Scientist: The target is a DUF3077 domain-containing protein from Pseudomonas: MSRARPTLTTAQPFSVIGGKPLFSVNADVPAVDALEHASCLMECAARLSLTVATETAEGGEAFAVHYLAEMVKALIDSCASGAFYSEVKQ

The starting minibinder is: VKRTRREKAEAYQEFLMEAARLARTVPVEELDEAYEELMDELRAVVAEDDPDDPLGQIAIEYAAILFEVFALRRRIEARERRQ

Co-folded model of the target and the binder:
């Protein structure tokens, strides 16, 4: 079928400081690969959140959970945007 | 008197791991139902503990994101395999 093209990421800036994003999801990455990494990042965030809740939380661990969640959200947004763009062009 | 921070974190971690398991394993057409059932259970547990406690609200948010990541990946994979 002529529908055989992969869903790709779109550029998705995040972690804005002073009106400028520190990071961005790169465009044109296969969305399934990006979401596989997002799955791993979110599982790490979930496990680390238990550590933060059951032990003395340090500033670094709390920031890590926050940054992992920001990365996952940016990856979701990038892949959802890529999926929409792919569907519209079909 | 009140549930310890460790006990709450352990209970909420179980919901997070179940979200990952369900999102990976249930049929794609059942994902929305599995999500709603899991989230209803998690919200009920959080409300029973302390609805104003940020730990429970964070757990709800992370479970939703975790499920969305796996669900989106599986939907995209299924769409691409239909080629």
């Amino acid at each position: 079928m002529s529908r055989a093209r992969p869903t790709l990421t779109t550029a998705q800036p995040f972690s804005v400081i002073g009106g400028k994003p520190l990071f961005s999801v790169n465009a044109d990455v296969p969305a399934v690969d990006a979401l596989e990494h997002a799955s791993c990042l979110m599982e790490c965030a979930a496990r680390l959140s238990l550590t933060v809740a059951t032990e003395t939380a340090e500033g670094g661990e709390a920031f890590a959970v926050h940054y992992l969640a920001e990365m996952v959200k940016a990856l979701i947004d990038s892949c959802a945007s890529g999926a929409f763009y792919s569907e519209v062009k079909q | 008197v009140k549930r310890t921070r460790r006990e709450k974190a352990e209970a909420y971690q179980e919901f997070l791991m179940e979200a990952a398991r369900l999102a990976r394993t249930v049929p794609v057409e059942e994902l929305d139902e599995a999500y709603e059932e899991l989230m209803d259970e998690l919200r009920a547990v959080v409300a029973e503990d302390d609805p104003d406690d940020p730990l429970g609200q964070i757990a709800i948010e992370y479970a939703a994101i975790l499920f969305e990541v796996f669900a989106l990946r599986r939907r995209i994979e299924a769409r691409e395999r239909r080629q």

Colleague: Every structure and every effect on binding here is a computational prediction, not a measurement.

Scientist: How does binding shift, if at all, with L72M in the binder?

Colleague: It isn't predicted to shift, so the starting design remains our template. L72, on the binder's third helix, rests against the target's L35. Methionine keeps that contact and also reaches the target's C79 and A80, but the extra reach brings no evident benefit.

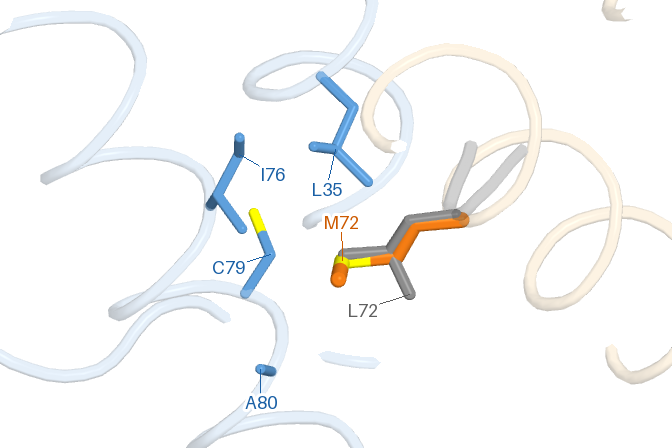
L72M near the target's L35, I76, C79 and A80, with the old side chain gray, the new one orange and target residues blue. In every panel, a dashed line is a polar contact in that particular model; the text goes by what most predictions agree on, which may be fewer bonds.

Scientist: Would E68Y tighten or loosen the grip on the target?

Colleague: Loosen it, by the prediction. E68, also on helix 3, lies against the target's I76. The tyrosine mutant can't be placed reliably on the target, so there are no new contacts to interpret. The ring may be too bulky there.

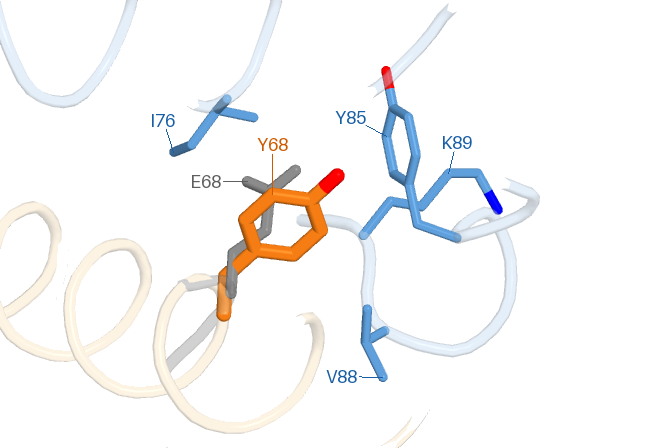
E68Y with the target's I76, Y85, V88 and K89.

Scientist: Does Q13H favour binding or disfavour it?

Colleague: It strongly favours predicted binding, and this mutant becomes the template. On helix 1, Q13 touches the target's L50, while histidine touches both L50 and R47. Its flat ring plausibly fits well between a leucine and the long stem of an arginine. Elsewhere, binder R6 leaves target T54, but binder L66 and L72 pick up target E43 and C79 respectively, and binder R79 hydrogen-bonds to the backbone of target A83.

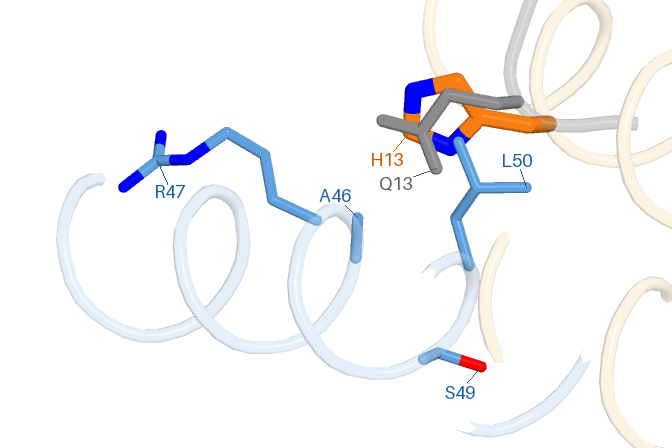
Q13H beside the target's A46, R47, S49 and L50.

Scientist: Does the R5G mutant bind more tightly than the template?

Colleague: No, it's expected to bind far less tightly. The binder's R5, early in helix 1, hydrogen-bonds to the backbone of target A53, whereas glycine makes no lasting contact. Binder Y62 and L66 also lose target S49 and E43, though binder R6 and R79 gain contacts. Removing the hydrogen bond probably hurts, and glycine may make the helix less stable too.

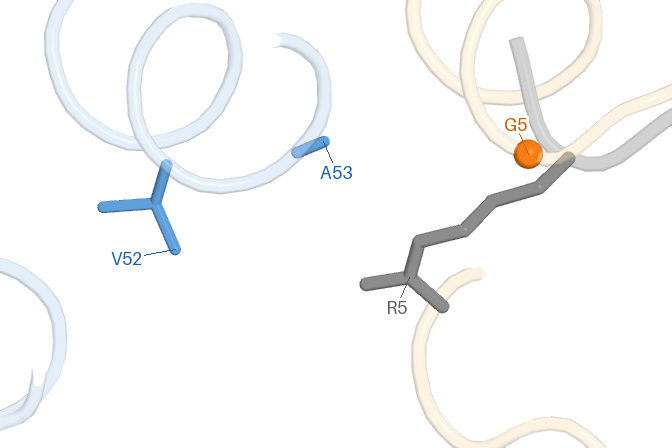
R5G near the target's V52 and A53.

Scientist: Which way does binding move with F70A/E80R?

Colleague: Sharply downward, the prediction says. Both sit on helix 3. F70 covers the target's S39 and E43, while E80 touches target P6 and hydrogen-bonds to the backbone of T7. The mutant has no dependable bound position. Stripping away a ring or reversing a charge could each be responsible, and the pair doesn't separate them.

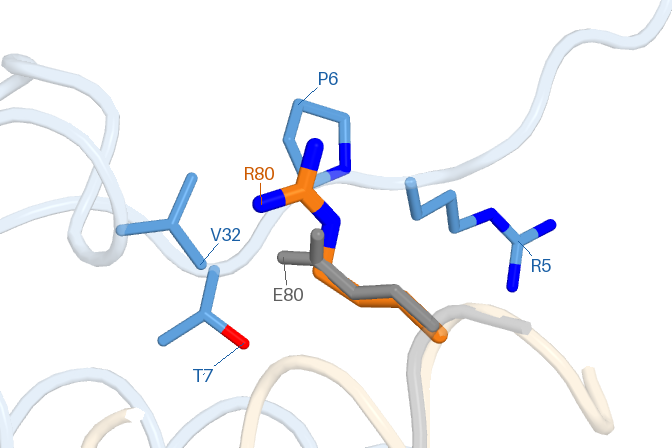
E80R, laid onto the earlier design's pose, with the target's R5, P6, T7 and V32.

Scientist: Would E10L/R73K strengthen or weaken the hold?

Colleague: Strengthen it, as modelled, and both substitutions enter the template. On helix 1, E10 only grazes the target's L50, while leucine settles against it, a natural hydrophobic pairing. On helix 3, lysine keeps arginine's contacts with target L35 and E36 and adds V32. Either change could account for the gain.

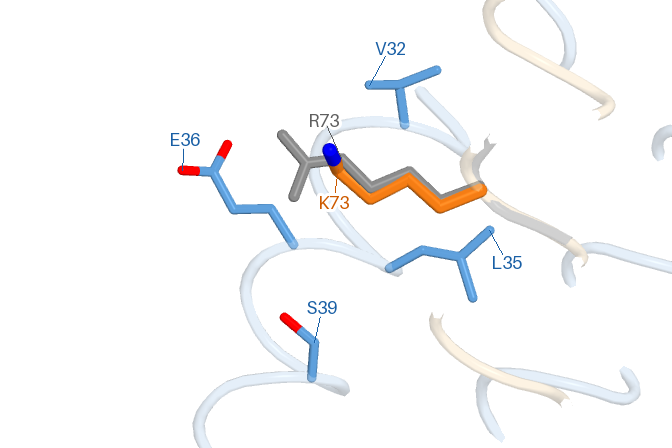
R73K with the target's V32, L35, E36 and S39.

Scientist: Is L66Y favourable or unfavourable for binding?

Colleague: Neither, it seems from the prediction, so we keep leucine. Both side chains reach from helix 3 to the target's M42 and E43. With tyrosine, binder F70 leaves E43, and two salt bridges disappear: binder R24 to target E43, and binder E61 to target K73. The contacts don't explain why those losses cost so little.

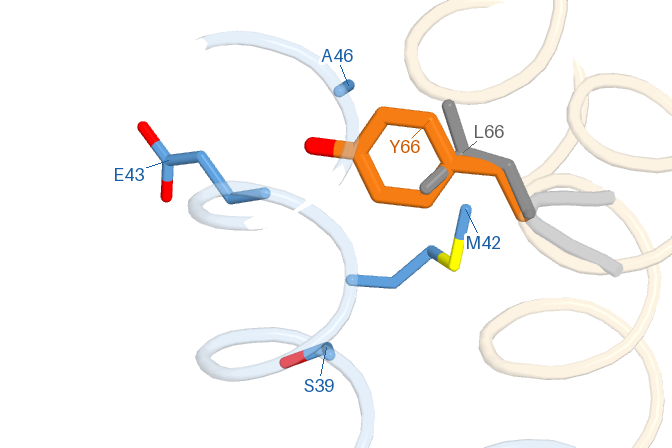
L66Y among the target's S39, M42, E43 and A46.

Scientist: Does E68K/E77Q bind more tightly than the template?

Colleague: No, less tightly in the prediction. Lysine at 68 hardly reaches the target's I76, which glutamate lay against. Further along helix 3, glutamine at 77 preserves the contact with target V32, while binder K73 loses target E36. Two negative charges go and a positive one arrives, which may matter, but neither substitution can be singled out.

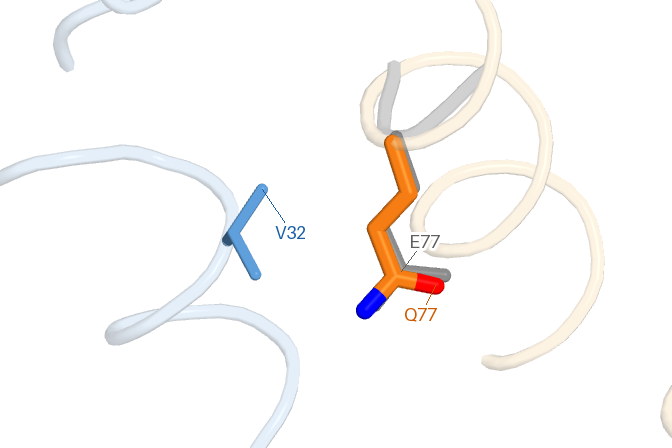
E77Q beside the target's V32.

Scientist: What shift in binding comes with E77D?

Colleague: A downward one is predicted. The binder's E77 leans on target V32, and aspartate only brushes it. The charge is the same but the side chain is one carbon shorter, so reach seems to matter here.

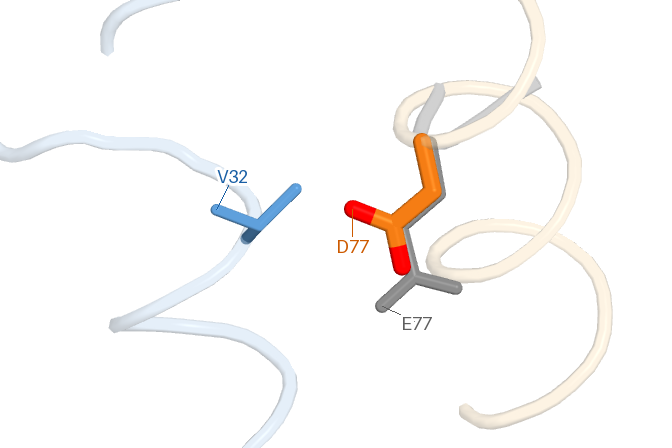
E77D next to the target's V32.

Scientist: Would L16R tighten the grip or loosen it?

Colleague: It's predicted to loosen it greatly. L16, on helix 1, sits against the target's small A46. Arginine only skims A46 and L50, and binder L66 and F70 both lose target E43, though binder K73 gains a salt bridge to target E36. A long, charged side chain is probably a poor match for this nonpolar spot.

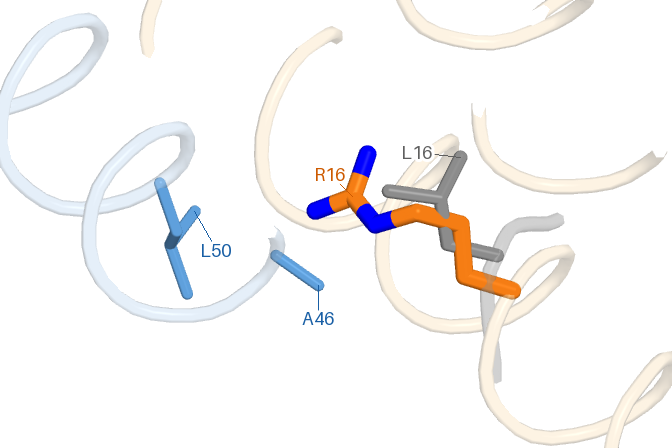
L16R with the target's A46 and L50.

Scientist: Does A9I help binding or hinder it?

Colleague: It hinders predicted binding severely. A9, on helix 1, lightly touches the target's L50, A53 and T54. With isoleucine, no trustworthy arrangement of the complex emerges. My inference is that the helices pass too closely for a branched side chain, so a light contact needn't mean spare room.

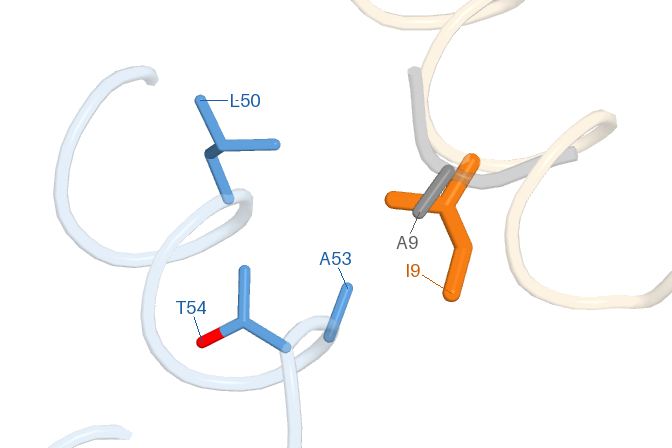
A9I near the target's L50, A53 and T54.

Scientist: Is the binder's I76L mutant a tighter partner than the template?

Colleague: No, a much looser one, as computed. This isoleucine, late in helix 3, fits among the target's T7, V32 and A83. Leucine retains only T7, and the salt bridge from binder E61 to target K73 goes too. The two residues are the same size but branch at different points, which suggests that the site selects for shape.

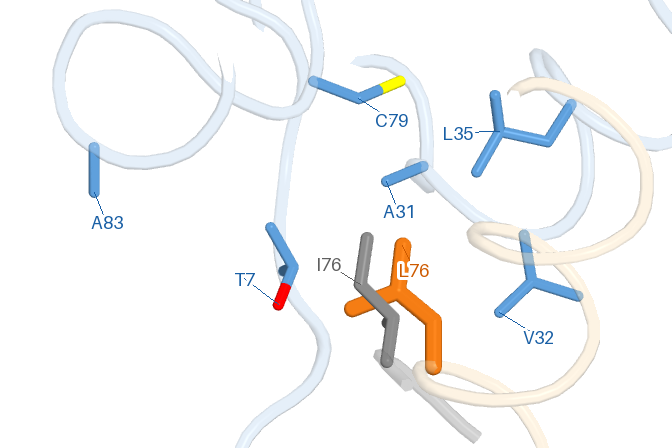
The binder's I76L among the target's T7, A31, V32, L35, C79 and A83.

Scientist: How does binding shift, if at all, with R79Y?

Colleague: No real shift is expected, and arginine stays. Near the end of helix 3, it hydrogen-bonds to the target's S86 and the backbone of A83. Tyrosine instead lies against target F84 and V88. Binder L72 gains target Y85, and binder D32 forms a salt bridge with target K89, though binder R75 brings a like charge near that lysine. The gains and losses may cancel.

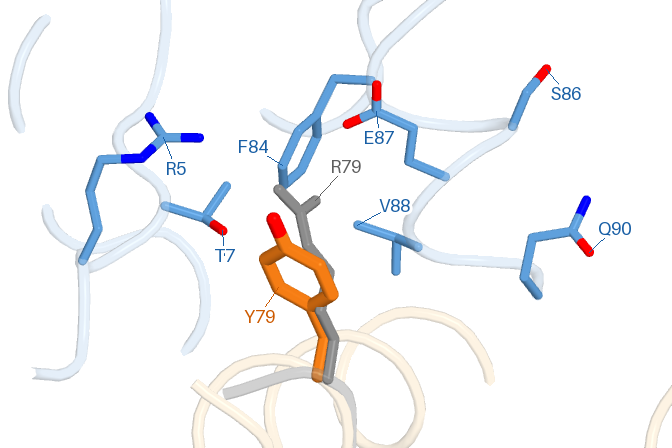
R79Y with nearby target residues, including F84, S86, E87 and V88.

Scientist: Would L10I/F70I firm up the grip or relax it?

Colleague: Relax it, according to the prediction. Isoleucine at 10 makes only a glancing contact with the target's L50. At 70 it keeps target S39 but loses E43, which the ring reached. Binder Y62 and I65 also lose target A69 and V72. Packing thins on both helices, so I can't assign the loss to one substitution.

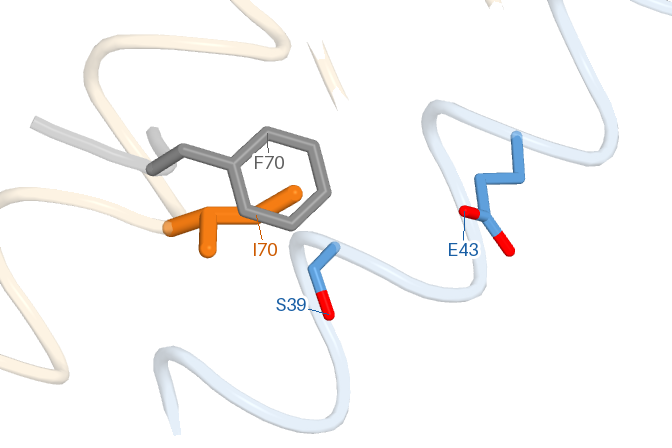
F70I beside the target's S39 and E43.

Scientist: Does Y62F favour or disfavour binding?

Colleague: It heavily disfavours modelled binding. Y62, on helix 3, nestles among the target's M42, S49, V65 and A69. Phenylalanine keeps them all and adds A45, while binder I76 loses target T7. Those contacts hardly explain so large a drop. The hydroxyl is the only chemical difference, so it seems important, although no hydrogen bond to the target is apparent.

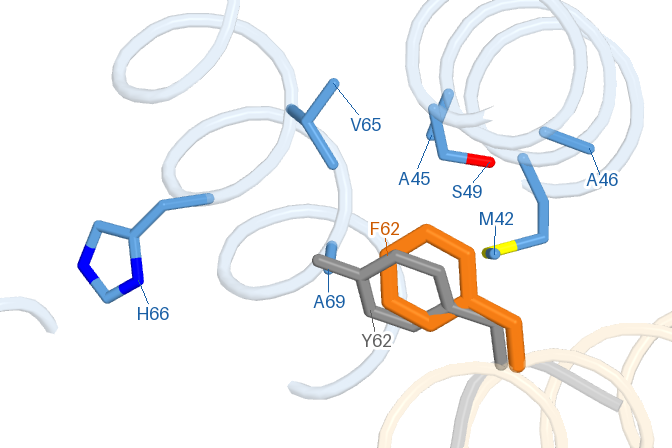
Y62F surrounded by target residues, including M42, A45, S49, V65 and A69.

Scientist: Does the binder with R5L/K73W hold on more tightly than the template?

Colleague: No, it's predicted to hold less tightly. Leucine at 5 can't make arginine's hydrogen bond to the backbone of target A53 and scarcely touches that residue. Tryptophan keeps target V32, L35 and E36 and adds S39, but binder I76 and E77 both lose V32, and binder L66 loses target E43. The missing bond fits what R5G shows, though crowding by tryptophan could contribute too.

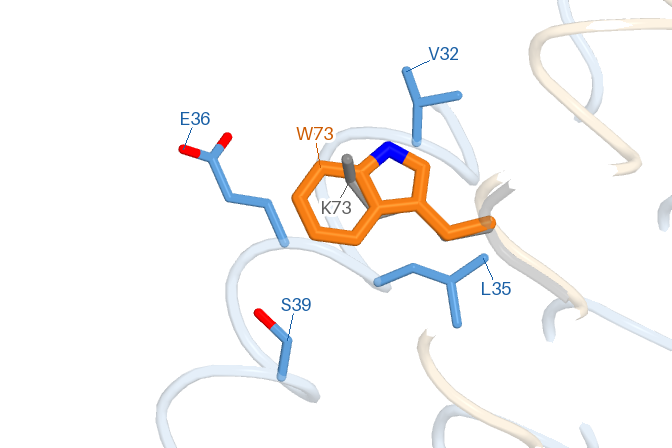
The binder's K73W with the target's V32, L35, E36 and S39.

Scientist: Which way does I58D move binding?

Colleague: Upward in the prediction, making this the new template. I58, on helix 3, has only a faint contact with the target's S49, and aspartate has no persistent contact at all. The one gain is distant, a salt bridge from binder K73 to target E36. A polar residue may suit this marginal position better, but the local contacts don't explain the improvement.

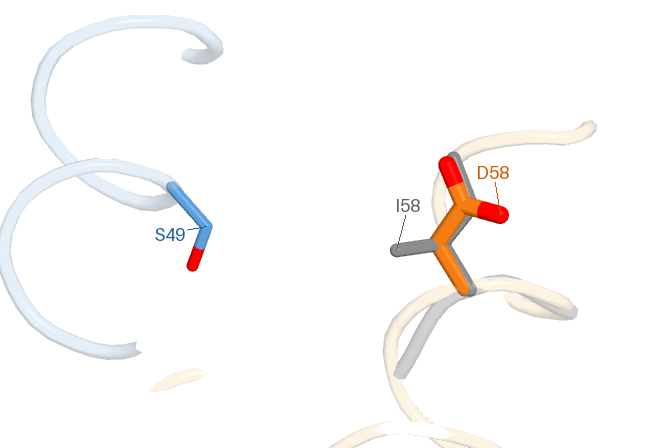
I58D near the target's S49.

Scientist: Would L10V tighten or loosen the grip?

Colleague: Likely neither, as modelled, so leucine remains. In this template the binder's L10 only grazes target L50, and valine does the same. That suggests position 10 contributes little packing now and can accept a smaller hydrophobic residue.

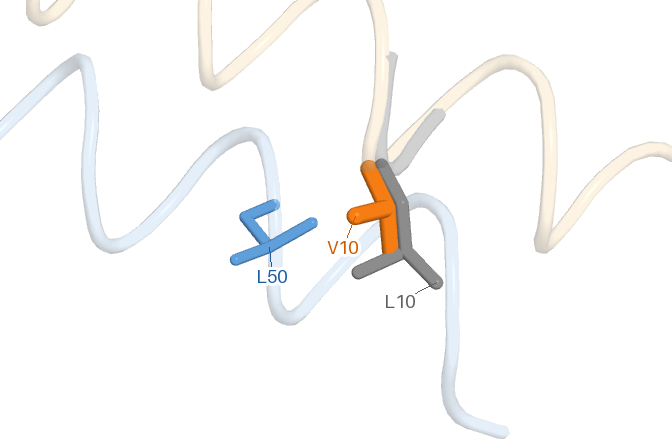
L10V beside the target's L50.

Scientist: Does L55V/L72R work for binding or against it?

Colleague: Strongly against it, by the prediction. At 55, on helix 3, leucine and valine both just brush the target's A53. Arginine at 72 keeps target L35 and I76 but gives up C79 and A80. Binder Y62, V69 and I76 also lose target A69, V72 and A83, respectively. I suspect the charge in a hydrophobic patch, since methionine is tolerated there, but L55V can't be excluded.

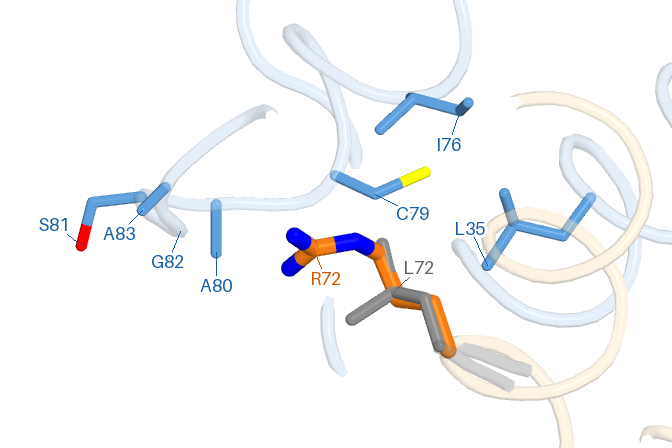
L72R with nearby target residues, including L35, I76, C79 and A80.

Scientist: Which design comes out best overall?

Colleague: The one carrying E10L/Q13H/I58D/R73K, which is predicted to bind far better than the start, with a confidently modelled interface. Its sequence is: VKRTRREKALAYHEFLMEAARLARTVPVEELDEAYEELMDELRAVVAEDDPDDPLGQDAIEYAAILFEVFALKRRIEARERRQ

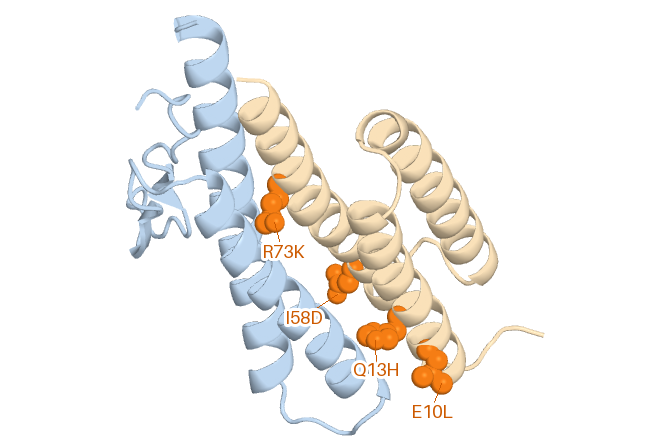
The whole final complex, with the target pale blue, the binder pale orange and side chains that differ from the start as orange spheres.

Scientist: So what does this target want from a binder?

Colleague: The predictions favour a long, closely fitted hydrophobic strip on the binder's helix 3. Y62, I65 and L66 gather around target M42, V69 and F70 cover target S39, and L72 meets target L35, C79 and A80. Position 62 prefers tyrosine to phenylalanine, 76 prefers isoleucine to leucine, and 72 accepts leucine or methionine.

On the binder's helix 1, they favour a small residue at 9, histidine at 13 against target L50, and leucine at 16 against target A46. Arginine is worth keeping at 5, although in the final model it's binder R6 that hydrogen-bonds to that end of the target helix, at T54.

Polar residues border the strip. Binder R24, E61 and K73 form salt bridges with target E43, K73 and E36, respectively, and binder E80 hydrogen-bonds to the backbone of target T7. Glutamate is favoured at binder positions 68 and 77, and aspartate over isoleucine at 58, while 10, 66 and 79 allow some variation.

The predictions argue against bulk at 9 or 68, glycine at 5, a shorter side chain at 77, and arginine at 16 and probably 72. They also warn against assuming that a chemically similar residue will fit, or that touching more of the target means a tighter grip.